# An antibody against a DNA ligase BRCT domain

The starting design was an antibody Fv whose loops lay across the BRCT domain of a DNA ligase from Sorangium cellulosum.

Target sequence: EAEGPLAGLTFCFTGAGARPRGELTHLVESSGGRVLNSVTKELNYLVIADVASTSSKAVKARKYGTKLITEDDLDKLIAERRGG

Starting design: VH: QVQLVQSGAEVKKPGSSVKVSCKASGGTFSLGYIGWVRQAPGQGLEWVGSVRPNNGERNYARKFQGRVTITADKSSNIAYMELTSLRFEDTAVYYCAREAEFYDSSIAYYYSNAMGVWGQGTTVTVSS VL: QSALTQPPSASGSPGQSVTISCTGTYNDVRFFDSISWYQQHAGKVPKLMIFEVSKRPSGVPDRFSGSKSGNTASLTVSGLQAEDEADYYCSSLYILRLIYVFGGGTKLTVL

Predicted structure:
């Protein structure tokens, strides 16, 4: 049922990034992923604006073992999974 | 303290399959990844693949893609690695390991990417 | 896929310091920010000695230290003791594909 390079993956965003949140949400969803509003224990990736982020979401993600990636990392993840 | 206890040694013929289990105990099922690392006789450590029990996400080393399935049952705290189409070069000790939790004064407890807890290993011997 | 390259062997006398290098070809500097080091005595399971370049888990003596410069990470064992004789592996995670990578290992001999 999942389609695209991010199929089966869930993402949450924190912080003001380089791109508007709606654009990032569309990017994830059009690539087959899902965007969640919170960091749960099941979340695949938290997308952070800054690798040093201290937001409550970033702290929670680190506590849960969630992998933290940047917007640039998200672009690369899509490209790599499309190529492979 | 989390402990990883693996299933016993296996002797298999070429072309068959093996399924190794890894049970986590000590109060917490891993929130991070449980990985499988093998070591052939006289050789180094080689990552096979990983699973995150809470969401079922699985990642495999390219050389095992298509022959390995790694799963986890979070209700029982058991992870499994199944390797099919066994070859003589698959003879190795197979370890499960999980990401370790550490304390940092700035962010409290967190999961590092390092494999801090290791099972005792399961020897798989492929011979005719 | 990227490889982490270690010298196959290293040696030192008791009391000396020995440094084991781990060099990679990955272009992602964050790959090297997550370098870890494992000690494995013959016939035993690996033990985590260093994580995140230079941090020591509880119970690891401070004579084990880690560092990095560019694409090279280093494990230094100071005050070398007989029980330090073991194989040592560097490792890291390539986060974009969630791939763990191990170096080829270095056999440390205490003379």
């Amino acid at each position: 049922e999942a389609e695209g390079p991010l199929a089966g993956l869930t993402f949450c965003f924190t912080g003001a990034g380089a791109r508007p949140r709606g654009e990032l949400t569309h990017l994830v969803e059009s690539s087959g992923g899902r965007v969640l509003n919170s960091v749960t224990k099941e979340l695949n990736y938290l997308v952070i604006a800054d690798v040093a982020s201290t937001s409550s979401k970033a702290v929670k993600a680190r506590k849960y073992g969630t992998k933290l990636i940047t917007e640039d990392d998200l672009d690369k993840l899509i490209a790599e999974r499309r190529g492979g | 303290q989390v402990q990883l206890v693996q299933s016993g040694a296996e002797v298999k013929k070429p072309g068959s399959s093996v399924k190794v289990s890894c049970k986590a105990s000590g109060g917490t099922f891993s929130l991070g990844y449980i990985g499988w690392v093998r070591q052939a006789p006289g050789q180094g450590l080689e990552w096979v693949g990983s699973v995150r029990p809470n969401n079922g996400e699985r990642n495999y080393a390219r050389k095992f893609q298509g022959r390995v399935t790694i799963t986890a049952d979070k209700s029982s705290n058991i992870a499994y690695m199944e390797l099919t189409s066994l070859r003589f070069e698959d003879t190795a000790v197979y370890y499960c390991a999980r990401e370790a939790e550490f304390y940092d004064s700035s962010i409290a407890y967190y999961y590092s990417n390092a494999m801090g807890v290791w099972g005792q290993g399961t020897t798989v011997t492929v011979s005719s | 896929q990227s490889a982490l390259t270690q010298p196959p062997s290293a040696s030192g006398s008791p009391g000396q310091s020995v440094t084991i290098s781990c060099t990679g070809t990955y272009n992602d500097v964050r790959f090297f920010d997550s370098i870890s080091w494992y000690q494995q005595h013959a016939g035993k399971v690996p033990k985590l000695m260093i994580f995140e370049v230079s941090k020591r888990p509880s119970g690891v003596p401070d004579r084990f230290s880690g560092s990095k410069s560019g694409n090279t990470a280093s494990l230094t064992v100071s005050g070398l003791q007989a029980e330090d004789e073991a194989d040592y592996y560097c490792s890291s995670l390539y986060i974009l594909r969630l791939i763990y990578v191990f170096g080829g290992g270095t056999k440390l001999t205490v003379l």

Numbering runs sequentially along each chain. Heavy CDR-H2 met the target's loop from Lys41 to Asn44, and CDR-H3 lay against its Arg62 to Gly65. Light CDR-L3 reached the helix bearing target Asp73 and Glu80, and both chains converged on target Lys67. All structures and effects on binding here are a model's predictions, not measurements.

## CDR-H2 and the light-chain loops

The first candidate changed heavy arginine 52 to valine and light leucine 93 to aspartate. The arginine had hydrogen-bonded to the backbone of target Lys41, Leu43 and Tyr64, while the leucine rested on target Lys67. Predicted affinity decreased sharply, and the model could not place the antibody reliably. Valine cannot make those bonds, though either mutation might have been responsible.

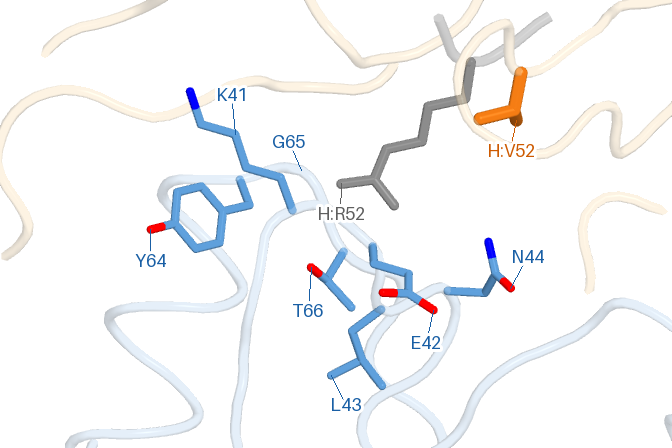
Heavy arginine 52 to valine near target Lys41, Leu43 and Tyr64, with the old side chain gray, the new orange and the target blue. Only one of the repeated predictions is pictured each time, with dashes for its possible hydrogen bonds; the discussion ignores those that don't recur across predictions.

Next, light arginine 30 to tyrosine replaced a salt bridge partner of target Asp73, and light leucine 93 to phenylalanine altered the contact with Lys67. Predicted affinity was essentially unchanged, so the starting sequence remained the working design. Tyr30 lay against target Val51 and Asp73, and Phe93 still met Lys67. New packing may have offset the lost charge pair.

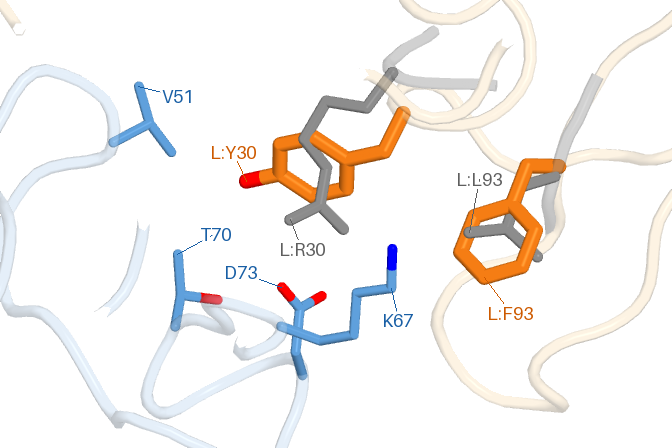
Light arginine 30 to tyrosine and leucine 93 to phenylalanine, with target Val51, Lys67 and Asp73.

Heavy glutamate 57 to aspartate shortened a side chain hydrogen-bonded to target Asn44. The model found this about as likely to bind, and it was not kept. Aspartate only grazed Asn44, suggesting that the bond contributed little.

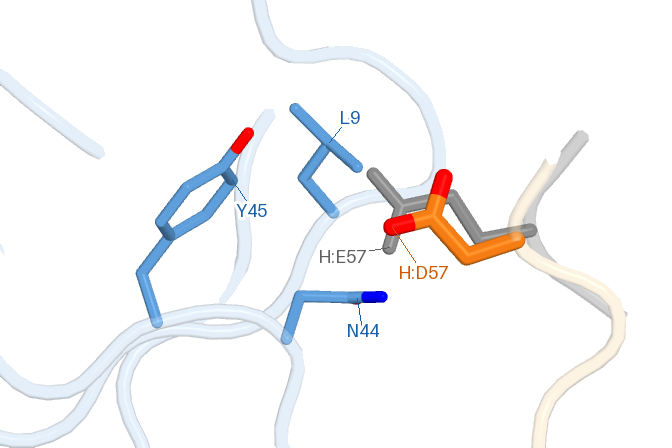
Heavy glutamate 57 to aspartate, with target Leu9, Asn44 and Tyr45.

Another candidate paired light isoleucine 95 to aspartate with light leucine 96 to arginine. The isoleucine had touched target Lys67, and the leucine Asp73, Lys76 and Glu80. It was far less likely to bind, by the model, and had no dependable placement. Charged target residues also have hydrocarbon stems, which the original nonpolar pair probably suited.

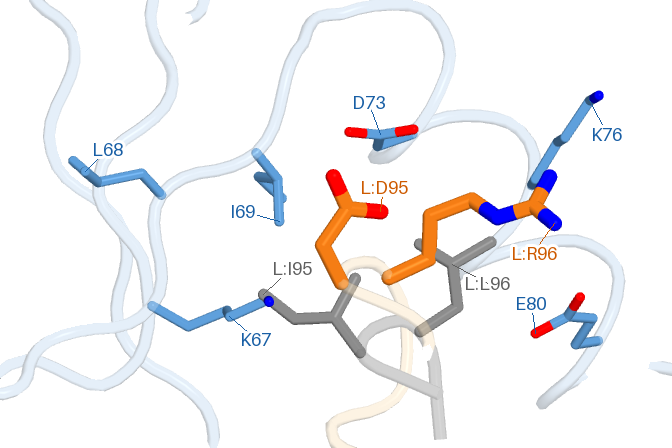
Light isoleucine 95 to aspartate and leucine 96 to arginine, with target Lys67, Asp73, Lys76 and Glu80.

## The heavy-chain loops and neighboring CDR-L3

Heavy tyrosine 111 to phenylalanine came with light leucine 98 to isoleucine. The tyrosine had lain along target Lys63 to Gly65, its backbone bonded to that of Arg62, and the leucine had touched Lys67. Predicted affinity increased, making this the working design. Both replacements kept their packing, while new hydrogen bonds joined heavy Asn54 to target Glu42 and the light Leu96 backbone to target Tyr45. The fit may have subtly improved, but neither mutation could be credited alone.

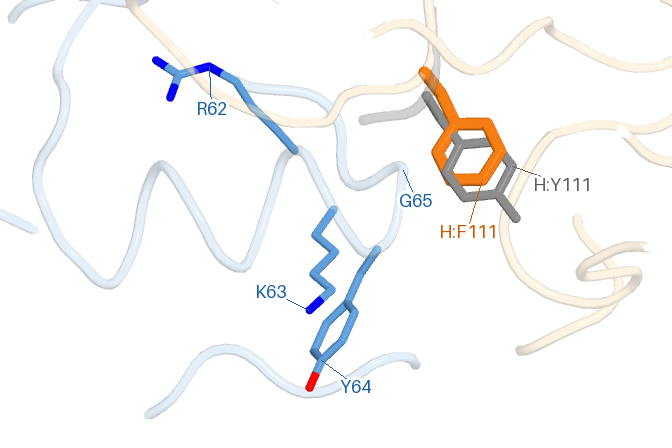
Heavy tyrosine 111 to phenylalanine beside target Arg62 to Gly65.

Heavy arginine 52 to asparagine replaced the residue bonded to the target backbone and, by then, to Thr66. Predicted affinity decreased. Asn52 held no lasting contact, and heavy Asn54 lost its bonds to target Lys41 and Glu42. Asparagine was probably too short to reach arginine's partners.

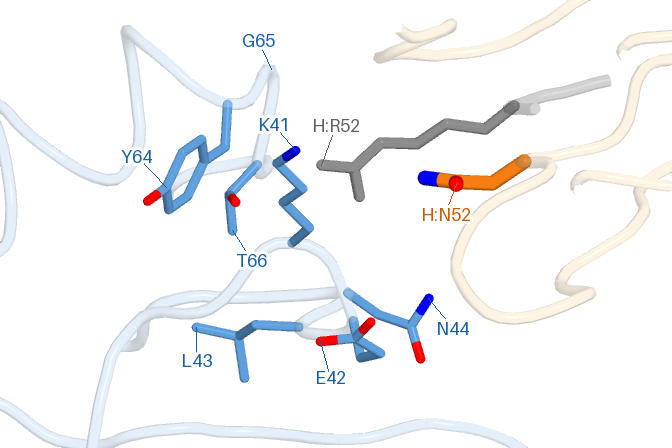
Heavy arginine 52 to asparagine, with target Lys41, Leu43, Tyr64 and Thr66.

Heavy asparagine 54 to alanine removed a side chain hydrogen-bonded to target Glu42 and the Lys41 backbone. By the model, this candidate was more likely to bind, and it became the working design. Alanine scarcely reached either residue, so the contacts did not explain the gain. Exposed hydrogen bonds often add little because water competes for them.

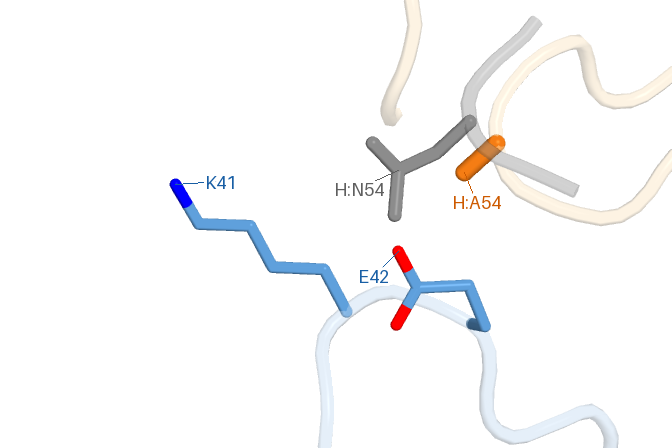
Heavy asparagine 54 to alanine, with target Lys41 and Glu42.

Heavy asparagine 55 to arginine was combined with heavy tyrosine 110 to glutamine. The asparagine had bonded to the backbone of target Glu42, and the tyrosine had leaned on Arg62. A large decrease in predicted affinity followed, with no trustworthy binding arrangement. Crowding at 55 or the missing ring at 110 could each have contributed.

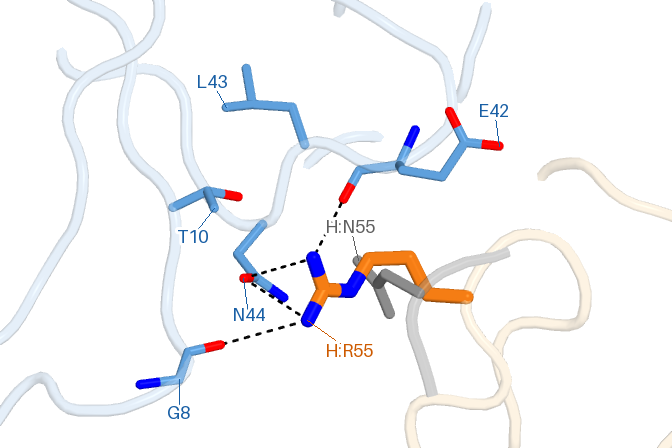
Heavy asparagine 55 to arginine near target Glu42, Leu43 and Asn44.

Heavy leucine 31 to histidine and light leucine 93 to isoleucine changed residues lying against target Lys41 and Tyr64, and Lys67, respectively. The model rated binding much less likely. His31 kept its neighbors, but Ile93 hardly reached Lys67, and light Ile98 left target Tyr45. Histidine's polarity or isoleucine's branching near the backbone may have spoiled the fit.

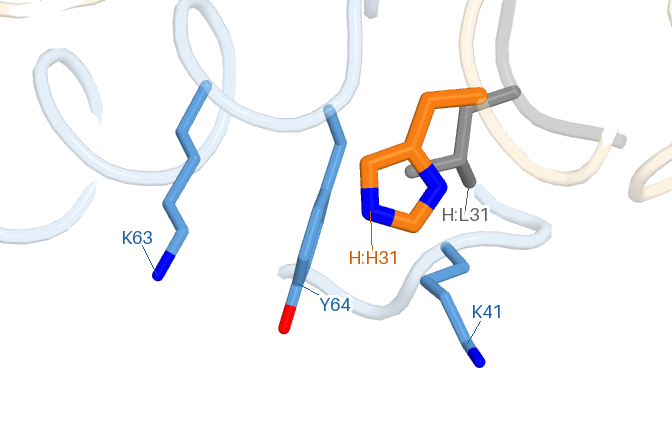
Heavy leucine 31 to histidine, with target Lys41, Lys63 and Tyr64.

## The edges of the interface

Light arginine 97 to phenylalanine replaced a residue that only brushed target Glu80 in the working design. Predicted affinity decreased. The ring settled against target Leu77, Glu80 and Arg81, but light Tyr94 lost its hydrogen bond and packing with Glu80. The new contacts apparently did not repay that loss.

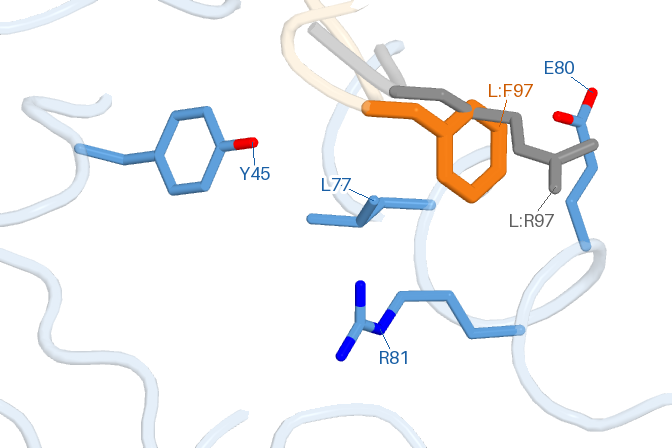
Light arginine 97 to phenylalanine, with target Leu77, Glu80 and Arg81.

Heavy glutamate 57 to aspartate was then tried again, with the glutamate still bonded to target Asn44. This time predicted affinity increased, and the mutation joined the working design. Asp57 only skimmed target Leu9 and Asn44, while light Arg97 gained a salt bridge with target Glu80. Since the same mutation had been neutral earlier, its benefit may have depended on the intervening changes.

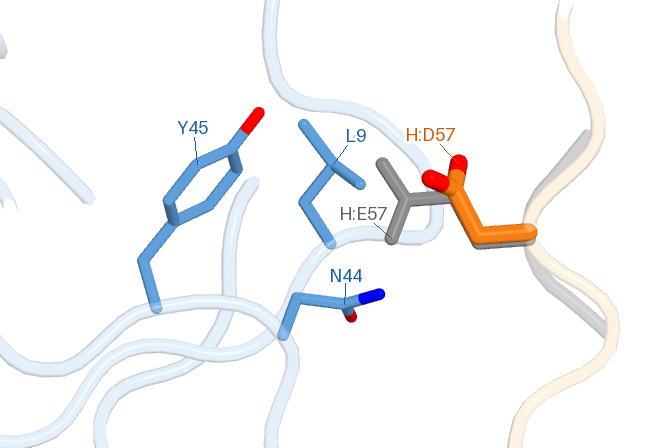
Heavy glutamate 57 to aspartate, with target Leu9, Asn44 and Tyr45.

## Around target Lys67 and the flanking contacts

Light leucine 93 to glutamate put an acid where leucine had rested on target Lys67. Predicted affinity decreased steeply. Glu93 found no stable partner, and heavy Glu99 and Asn113 lost their bonds to Lys67. A second acid probably disturbed a site that already supplied the lysine's countercharge.

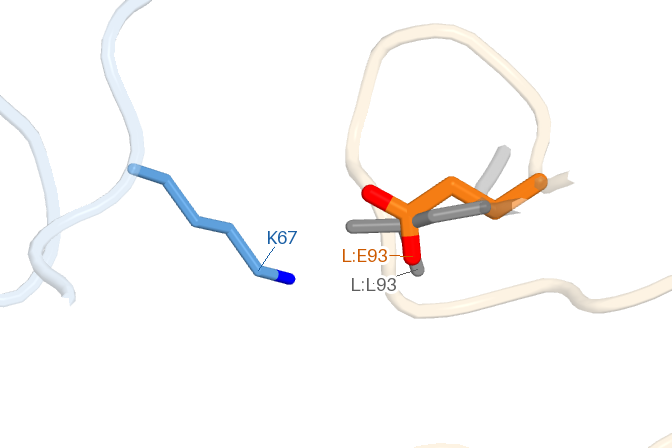
Light leucine 93 to glutamate, with target Lys67.

Heavy glutamate 99 to tryptophan removed the salt bridge to target Lys67. This candidate was far less likely to bind, by the model. Trp99 lay against target Gly65, and Lys67 bonded to heavy Tyr33 and Asp57 while losing heavy Asn113 and light Leu93 and Ile95. The bulky ring seemed to displace the lysine into a poorer setting.

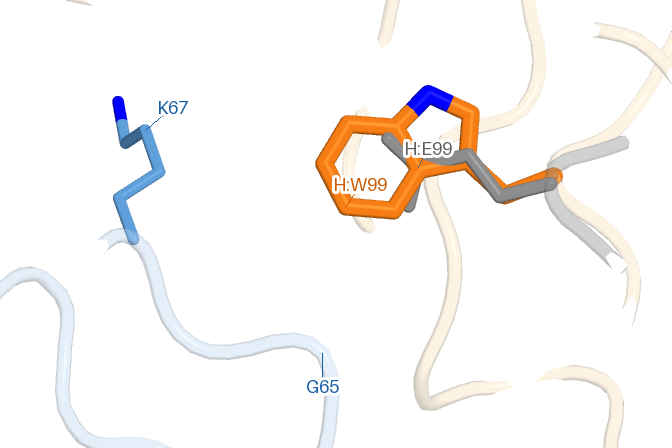
Heavy glutamate 99 to tryptophan, with target Gly65 and Lys67.

Heavy arginine 52 to glutamate reversed the charge facing the backbone of target Lys41, Leu43 and Tyr64. The decrease in predicted affinity was large. Glu52 made only glancing contact with Lys41 and Gly65, and heavy Ile107 left target Val59. Backbone carbonyls need hydrogen-bond donors, and valine, asparagine and glutamate all lacked arginine's combination of donors and reach.

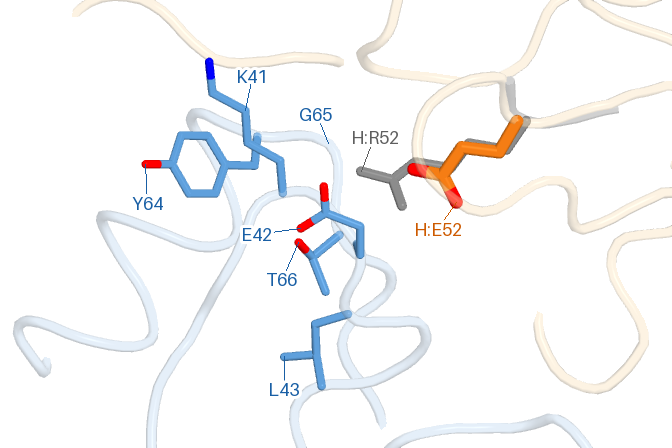
Heavy arginine 52 to glutamate, with target Lys41, Leu43, Tyr64 and Gly65.

Light tyrosine 94 to glycine deleted a side chain that lay against target Glu80 and hydrogen-bonded to it. Binding became less likely, by the model. Gly94 made no persistent contact, and light Leu93 and Ile95 slipped off Lys67, although CDR-H2 gained hydrogen bonds. Glycine probably loosened CDR-L3.

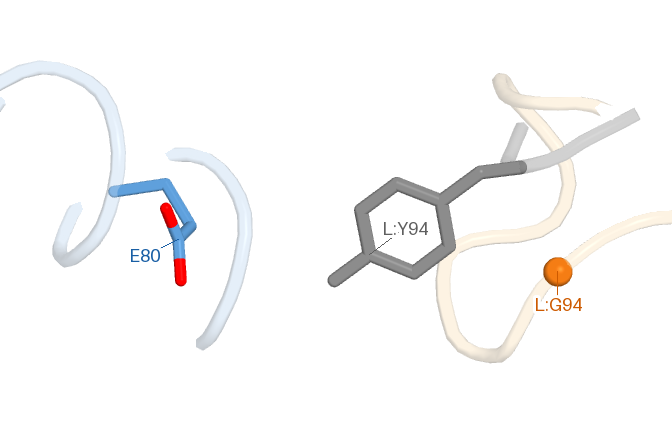
Light tyrosine 94 to glycine, with target Glu80.

Heavy tyrosine 109 to proline accompanied light tyrosine 100 to methionine. These tyrosines had only lightly touched target Lys63 and Lys67, respectively. Predicted affinity decreased greatly. Pro109 still grazed Lys63 and Met100 had no steady partner, while heavy Ile107 left target Val59 and Arg62, and light Leu93 left Lys67. One or both tyrosines may have supported loop shape.

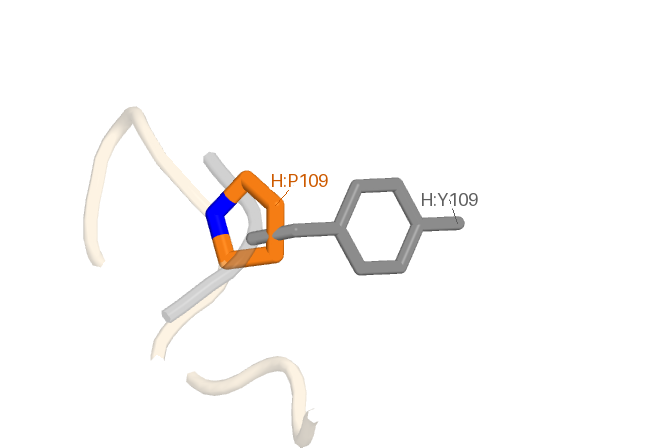
Heavy tyrosine 109 to proline, with no target residue near enough to draw.

## What the target wants from a binder

The best design carried heavy Ala54, Asp57 and Phe111 and light Ile98. By the model, it was far more likely to bind than the start, and its interface was confidently predicted.

Final design: VH: QVQLVQSGAEVKKPGSSVKVSCKASGGTFSLGYIGWVRQAPGQGLEWVGSVRPANGDRNYARKFQGRVTITADKSSNIAYMELTSLRFEDTAVYYCAREAEFYDSSIAYYFSNAMGVWGQGTTVTVSS VL: QSALTQPPSASGSPGQSVTISCTGTYNDVRFFDSISWYQQHAGKVPKLMIFEVSKRPSGVPDRFSGSKSGNTASLTVSGLQAEDEADYYCSSLYILRIIYVFGGGTKLTVL

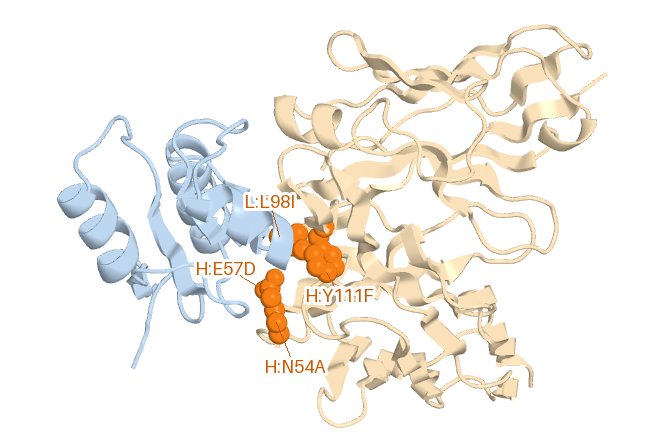
The final complex, with the target pale blue, the antibody pale orange and the mutated side chains as orange spheres.

The predictions favored a long, positive donor, heavy Arg52, against the backbone of target Lys41, Leu43 and Tyr64. Around target Lys67 they favored heavy Glu99 as the countercharge, heavy Asn113 as a hydrogen-bond partner, and nonpolar side chains at light 93, 95 and 98. Target Glu80 was best served by light Tyr94 and Arg97. The best design also kept aromatic rings at heavy 110 and 111 along target Arg62 to Gly65, while small side chains sufficed at heavy 54 and 57.

The predictions disfavored shortening or reversing the charge of heavy Arg52, putting bulk at heavy 99, and adding charges to the nonpolar part of CDR-L3. Paired mutations also suggested caution with heavy Leu31 and Asn55 and with tyrosines that may shape the loops.